# Single-residue edits to a minibinder against UbiT

The binder covered a largely helical surface of the ubiquinone biosynthesis accessory factor UbiT, where leucine and valine side chains lay among positively charged arginines. All structures and binding effects described here were predicted by computation, and none was measured in the laboratory.

Target sequence: MLNRQRLLLGVAGRLLPLAAKVPRGLQHLVLQRVANRLFAQPLEEGAFDLLEGRWLRLEVRDLGVGWCVTRVPGGLRLVERPRASVTIRGDWRDFLLLASRHEDPDTLFFRRRLVIEGDTELGLAVKNLLDSLDPEHLPPWLWNAVERAGRAVQEERGEAPQGPVQGARGG

Starting 76-residue binder: HSAEEKEEEDWQFIKSPLMLYQKGILKHYAKKPGAKKALREFKKFEKTVKKGPKHADEALIRLANFLTAIEEAKAQ

Modelled complex:
């Protein structure tokens, strides 16, 4: 258990920078297809409708990548744009801690580990959307992998493992 | 998480570099001049993945060796 998880996290951290150098066209195609498959149910329920006509840029600072995301009738669309309505910027480990529910979103933003630039109200609405997403909409294998990876990052930093907590979802 | 669920989660991650290679993403790094060791290590990884999920630890080690070879080639 311990050796496998450490190897997985180490390999992930070394593999991600290489994958991040993929031409942006391929990144958009792959990420868009994956995101629409993974979030099909929340999309149908209207969870991402706040992005209609507006663009969220996600920047993963330490990987040197970013994508603009919007909501269109067919789902999420990832595009290359010079401008976005709001940007959320941070390192891949901090995005993983957010996604895995191992760190309180308010703590990440308060300590500027994730930074909102531009339309701050839209950025906070996106944060609340992410807090409201139900992991049951994801394939169990994916959620379990994300949760385990987030726990590993937390342990790498010397923080106590928490796992998904109700307060973190609500926050 | 059951042992089967954990094994499936690990296996999906471990297999993902095969797709990245086939799409050219990792192939680019393995085909650079001076990266012959990286190509050999990736082929070993590929063979190990074909043996199935019981070899997940070996496959992960082979993947780590591939990454080390890439990093060594970039330092040249």
């Amino acid at each position: 258990m311990l050796n496998r998880q450490r190897l997985l996290l180490g390999v992930a951290g070394r593999l991600l920078p290489l994958a991040a150098k993929v031409p942006r066209g391929l990144q958009h195609l792959v990420l868009q297809r994956v995101a629409n498959r993974l979030f099909a149910q929340p999309l149908e329920e209207g969870a991402f409708d706040l992005l209609e006509g507006r663009w969220l840029r996600l920047e993963v600072r330490d990987l040197g990548v970013g994508w603009c995301v919007t909501r269109v009738p067919g789902g999420l669309r990832l595009v290359e744009r010079p401008r976005a309505s709001v940007t959320i910027r941070g390192d891949w480990r901090d995005f993983l801690l957010l996604a895995s529910r191992h760190e309180d979103p308010d703590t990440l933003f308060f300590r500027r580990r994730l930074v909102i630039e531009g339309d701050t109200e839209l950025g906070l609405a996106v944060k609340n959307l992410l807090d409201s997403l139900d992991p049951e909409h994801l394939p169990p294998w994916l959620w379990n992998a994300v949760e385990r990876a987030g726990r590993a990052v937390q342990e790498e930093r010397g923080e106590a493992p928490q796992g998904p907590v109700q307060g973190a979802r609500g926050g | 998480h059951s042992a089967e669920e954990k094994e499936e989660e690990d296996w999906q991650f471990i297999k993902s570099p095969l797709m990245l290679y086939q799409k050219g993403i990792l192939k680019h790094y393995a085909k650079k001049p001076g990266a012959k060791k990286a190509l050999r290590e990736f082929k070993k990884f590929e063979k190990t993945v074909k043996k199935g999920p019981k070899h997940a630890d070996e496959a992960l080690i082979r993947l780590a060796n591939f990454l080390t070879a890439i990093e060594e080639a970039k330092a040249q």

Each round applied one edit to the reference, the best design up to that point, which was initially the starting binder.

## Round 1: L67V

With L67V, predicted binding dropped, and the edit was not kept. In binder helix 3, L67 had rested against target V11, R14 and L15, whereas the variant could not be placed with confidence. Valine is shorter and branches nearer the backbone, so it may have filled this site less well.

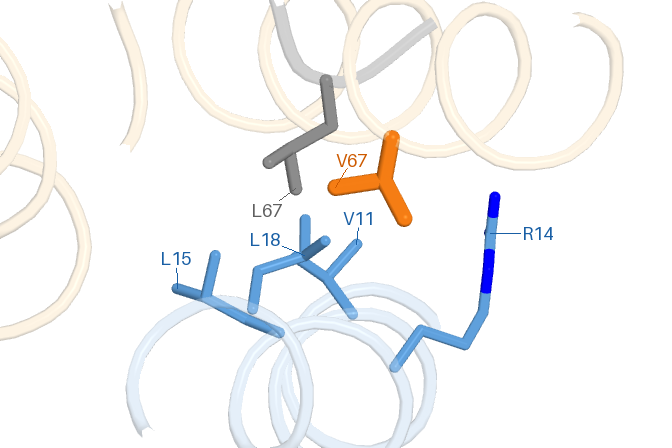
L67V beside target V11, R14, L15 and L18, with the old side chain in gray, the new one in orange and target residues in blue. The close-ups each come from a single predicted structure, whose polar contacts are dashed; the text counts only contacts that most of the models share.

## Round 2: F13R

Following F13R, computed affinity decreased sharply, and the reference stood. F13, in binder helix 1, had contacted target L8, V11 and A12. No reliable binding geometry emerged for the variant, plausibly because a charged group had replaced an aromatic ring on a nonpolar patch.

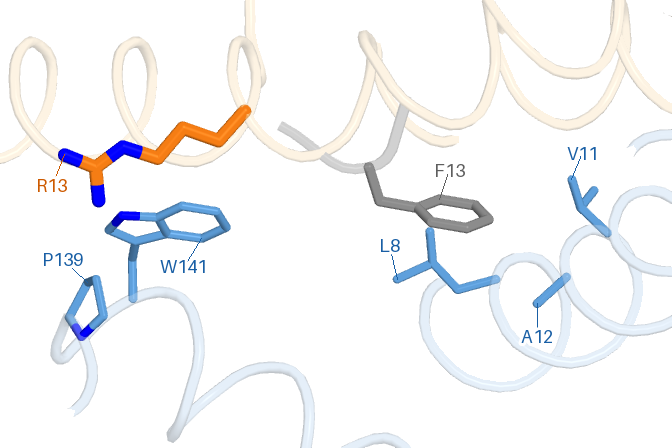
F13R, with the variant laid onto the earlier design's pose, near target L8, V11, A12, P139 and W141.

## Round 3: L60M

After L60M, modelled affinity was lower, so leucine was retained. L60, in binder helix 3, had nestled against target L7, L8 and V11, while the variant's placement was uncertain. Methionine is also hydrophobic but is unbranched and more flexible, suggesting that shape mattered here as well as polarity.

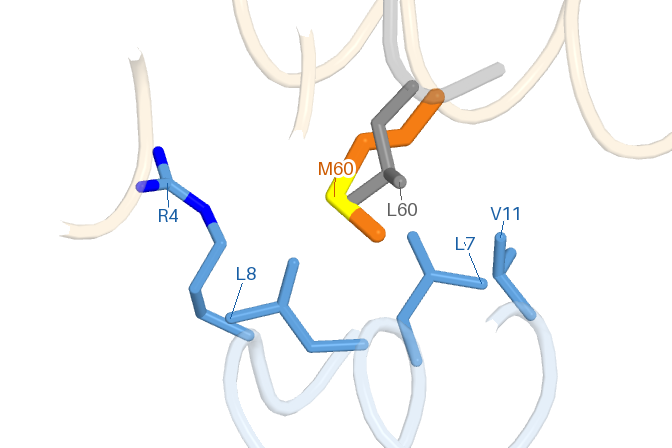
L60M with target R4, L7, L8 and V11.

## Round 4: Y21I

The predicted effect of Y21I on binding was strongly positive, and the variant became the reference. Y21, in binder helix 1, had made no persistent contact with the target, whereas I21 packed against target A19 and V30. A compact aliphatic side chain probably suited these small nonpolar residues better than a bulky phenol did.

The binder also shifted on the target. Its D10 gained a salt bridge to target R37 and contact with P139, and its F13 came to rest on target R37. Binder H1 and E9 lost their packing and hydrogen bond, respectively, with target N144, and binder E7 lost its salt bridge to target R4. The gain may therefore have reflected the whole rearrangement.

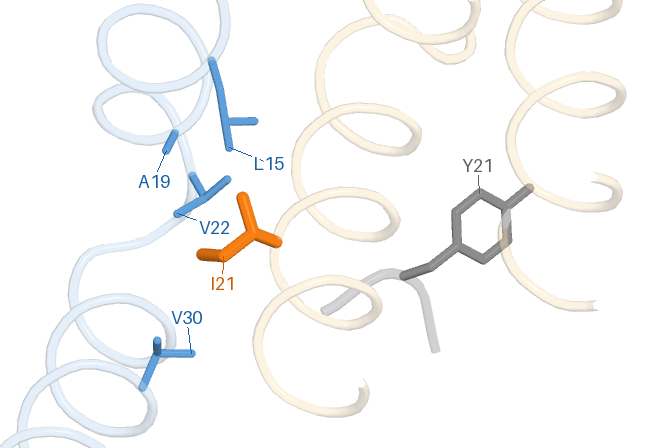
Y21I, with the old binder laid onto the new pose, near target L15, A19, V22 and V30.

## Round 5: D57N

D57N lowered the expected affinity and was set aside. In binder helix 3, D57 had formed a salt bridge with target R4, which became a hydrogen bond with the similarly sized but neutral asparagine. The altered pairing may have contributed, although this comparison alone did not establish a need for negative charge.

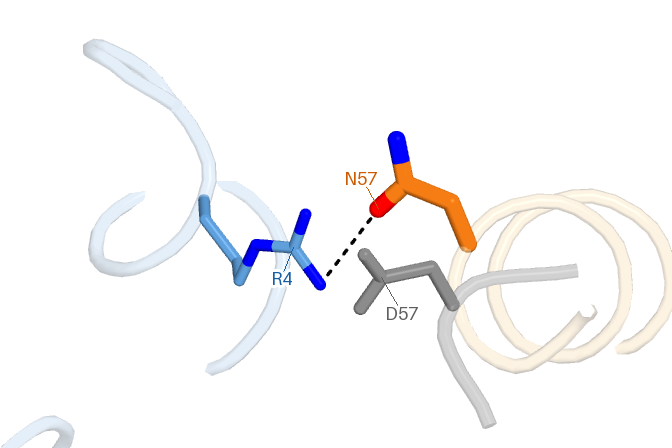
D57N with target R4.

## Round 6: L67F

Computationally, the binder carrying L67F bound far less favorably than the reference, which was retained. Binder L67 had contacted target V11, R14 and L15, while F67 met L15 and L18 in a shifted pose. Binder P53 gained contact with target W141, and binder D57 a salt bridge to target R148, but binder P17, L20 and I21 parted from target V34, V30 and A19, respectively. The ring seemed too large for the leucine site, displacing the binder at the expense of helix 1 packing.

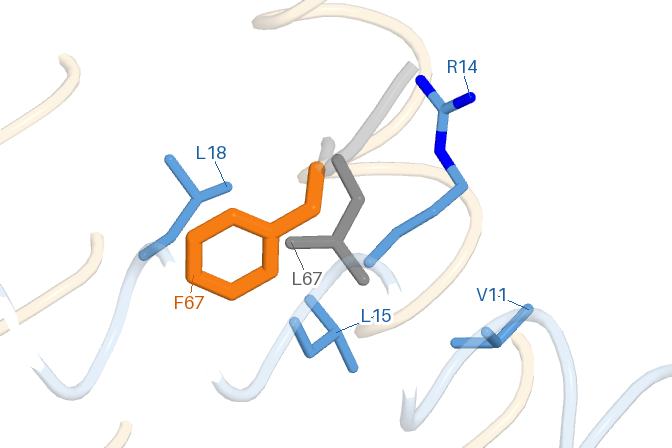
L67F with target V11, R14, L15 and L18.

## Round 7: E71Q

Given E71Q, modelled binding fell, and the edit was discarded. E71, in binder helix 3, had made a salt bridge with target R14, which Q71 only grazed. Glutamine preserves the size of glutamate without its charge, so the loss probably arose from the missing ion pair.

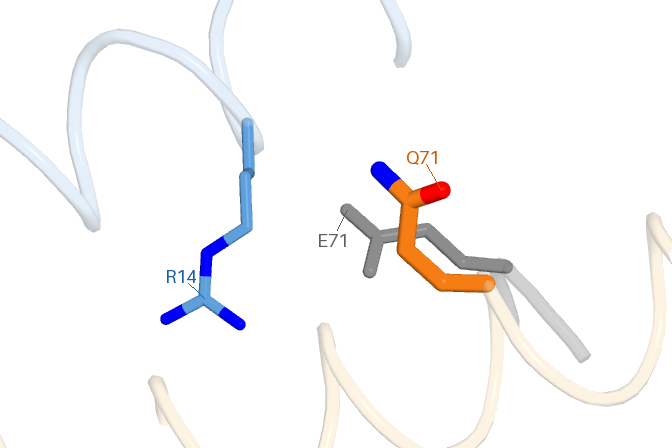
E71Q with target R14.

## Round 8: H28L

Predicted affinity increased following H28L, making Y21I/H28L the reference. In binder helix 1, H28 had made only marginal contact with target K21, whereas L28 packed against it. Lysine carries its charge at the end of a hydrocarbon chain, which may have offered leucine a useful nonpolar surface.

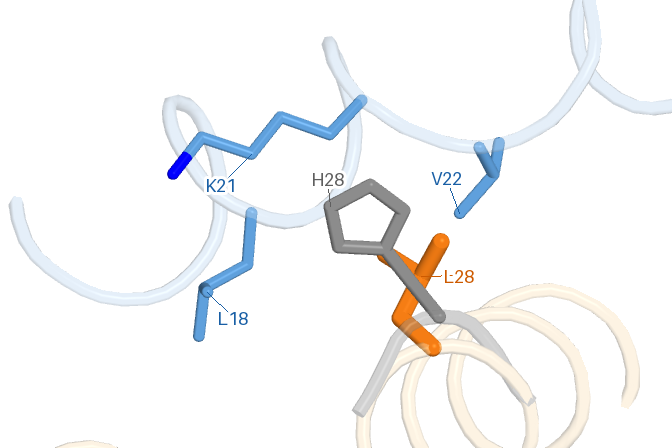
H28L with target L18, K21 and V22.

## Round 9: D57L

After D57L, computed affinity was much lower, and the reference was unchanged. Binder D57 had both packed and paired with target R4, while L57 lay against target L7, L8 and V11 in a different pose. Binder P53, L60 and I61 gained contacts with target W141, L15 and V11, respectively, but binder P17, I21 and I25 lost theirs with target V34, A19 and L18.

The new leucine appeared to compete for the patch that binder L60 had occupied, pulling the interface out of register. Added hydrophobic contact at one position did not ensure a better fit overall.

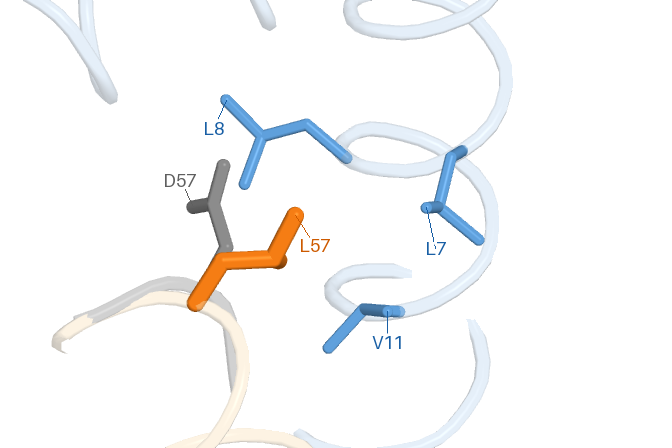
D57L, with the old binder laid onto the new pose, near target L7, L8 and V11.

## Round 10: A64G

The modelled effect of A64G on binding was about neutral, and alanine was kept. At this position in binder helix 3, both residues formed a backbone hydrogen bond with target R14. Such a bond does not involve the binder's side chain, which may explain why the methyl group was dispensable.

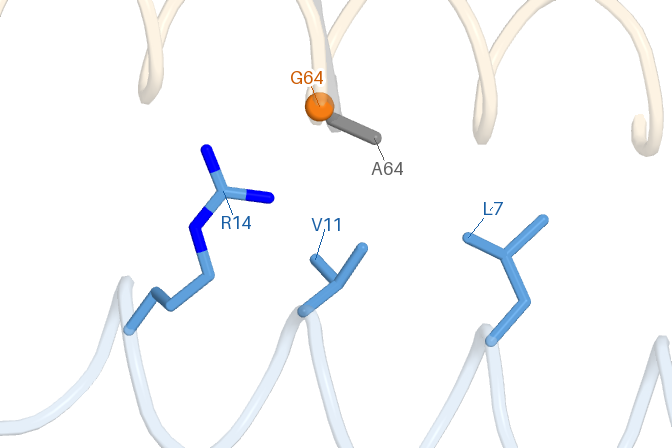
A64G with target L7, V11 and R14.

## Round 11: W11F

W11F left predicted affinity essentially unchanged and was not carried forward. In binder helix 1, W11 had leaned on target W141, and F11 did the same. The smaller aromatic ring was apparently sufficient for this contact.

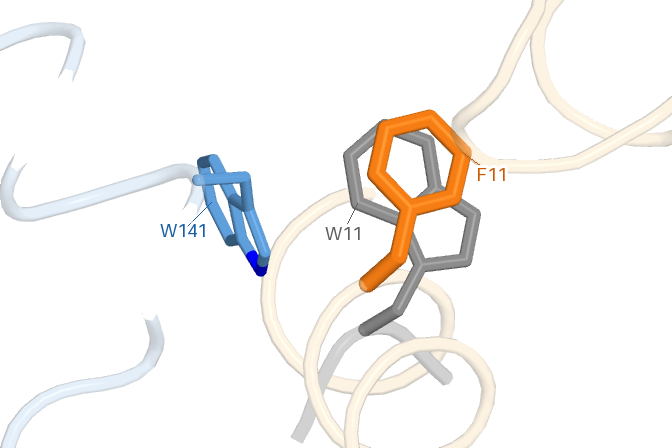
W11F with target W141.

## Round 12: E9D

In the calculations, the binder carrying E9D bound comparably to the reference and did not replace it. Both E9 and D9, in binder helix 1, merely brushed target R37. Shortening a peripheral side chain while preserving its charge presumably disturbed little.

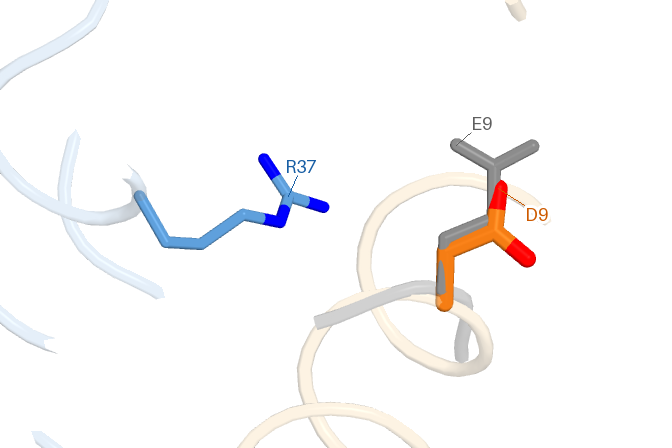
E9D with target R37.

## Round 13: D57K

With D57K, expected binding stayed roughly level, and the reference stood. Binder D57 had packed against target R4 and formed a salt bridge with it, whereas K57 had no lasting target contact.

The salt bridge was thus dispensable in this design, and the contacts did not explain why asparagine had fared worse in an earlier one. Unlike leucine, lysine would have little tendency to bury itself in the neighboring nonpolar patch, which may be why it was tolerated.

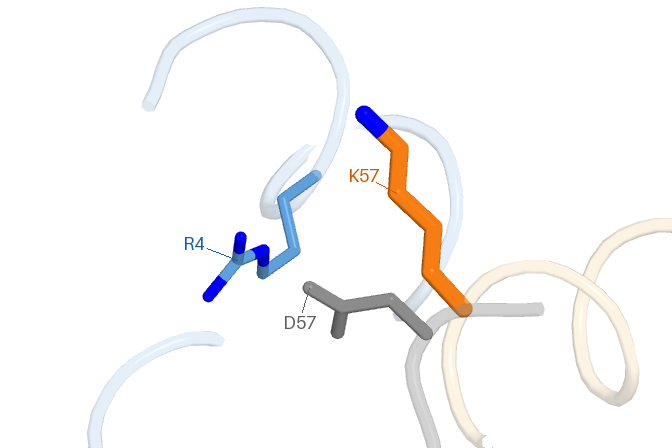
D57K with target R4.

## Round 14: P53D

Computed affinity was approximately maintained following P53D, and the edit was not adopted. P53, in a binder loop, had scarcely reached target W141, and D53 made no consistent contact. There seemed to be little interaction to lose.

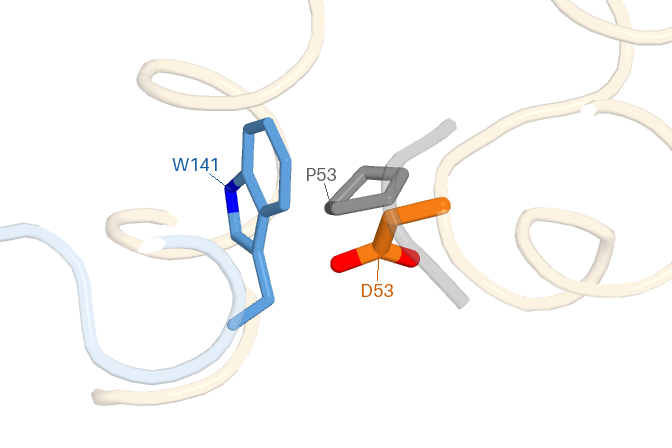
P53D with target W141.

## Round 15: K74D

After K74D, predicted affinity was about the same, so lysine remained. K74, in binder helix 3, had sat near the like charge of target K21, while D74 found no stable partner. Elsewhere, binder I14 lost contact with target V34. Any relief from repulsion may have been small or offset, and reversing the charge created no salt bridge.

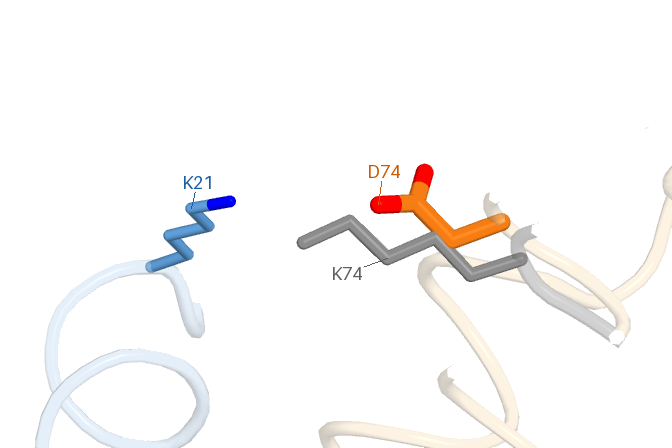
K74D with target K21.

## Round 16: L67K

The computed effect of L67K on binding was strongly negative, and leucine was retained. Binder L67 had fitted against target V11, R14 and L15, but the variant yielded no dependable pose. Lysine would bring a positive charge between nonpolar residues and beside an arginine, probably incurring both desolvation and repulsion.

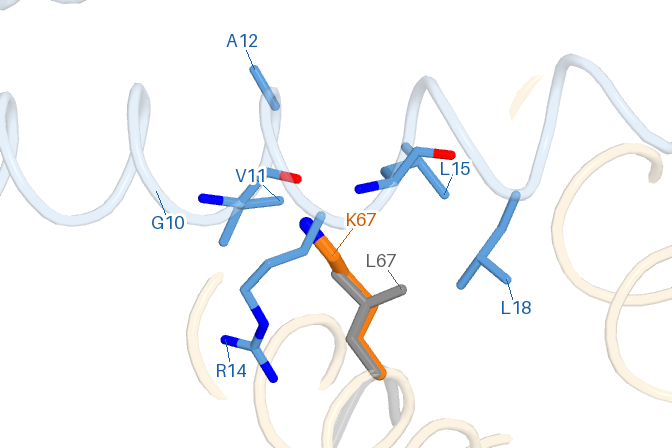
L67K, with the variant laid onto the earlier design's pose, near target G10, V11, A12, R14, L15 and L18.

## Round 17: P17E

P17E raised the predicted affinity and was incorporated into the reference. In binder helix 1, P17 had contacted target V30 and V34, whereas E17 lay against target R33 and V34 and formed a salt bridge with R33. Binder K15 and P53 also gained packing against target W141, while binder I14 lost contact with target V34.

Glutamate likely suited this boundary between nonpolar and basic residues by offering both methylene groups and a carboxylate. Removing a proline may also have regularized the helix, and the two effects could not be separated.

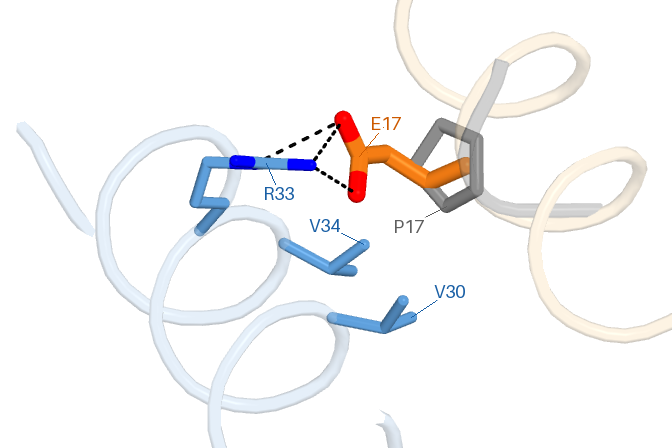
P17E with target V30, R33 and V34.

## The combined design: P17E/Y21I/H28L

The best design overall carried P17E/Y21I/H28L, all in helix 1. It was predicted to bind far better than the starting binder, and its interface was modelled with confidence.

Final sequence: HSAEEKEEEDWQFIKSELMLIQKGILKLYAKKPGAKKALREFKKFEKTVKKGPKHADEALIRLANFLTAIEEAKAQ

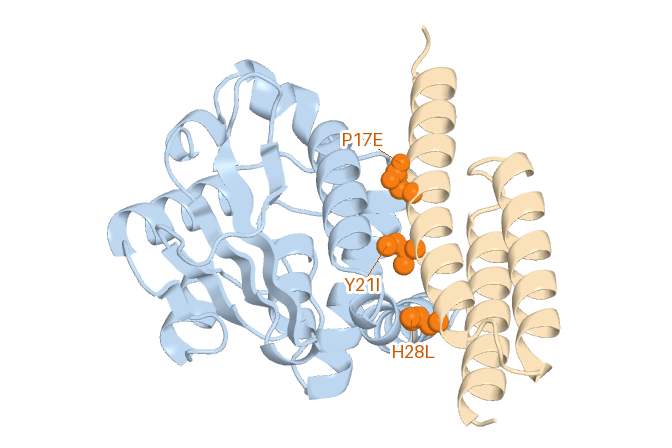
The whole final complex, with the target in pale blue, the binder in pale orange and the side chains changed by P17E/Y21I/H28L as orange spheres.

## What the predictions favored against UbiT

Along binder helix 1, the predictions favored a compact aliphatic residue facing target A19 and V30, where I21 gave the only large gain. They also favored leucine at binder position 28 against target K21, and glutamate at position 17 beside target R33. Binder F13 was much preferred to arginine, although this was tested only in the starting design.

Along binder helix 3, they favored leucine at positions 60 and 67, covering target L7, L8, V11 and L15, and an acidic residue at position 71 paired with target R14. Binder position 67 was especially selective, as smaller, aromatic and charged replacements all reduced predicted binding. Position 57 accommodated aspartate or lysine, but asparagine less well. The single substitutions tried at binder positions 9, 11, 53, 64 and 74 made little difference.

Overall, the predictions favored closely fitted hydrophobic side chains flanked by acidic residues within reach of target arginines. They disfavored positive charge on the nonpolar patch, as well as added bulk or hydrophobicity, as in L67F and D57L, that shifted the binder and cost helix 1 some of its contacts.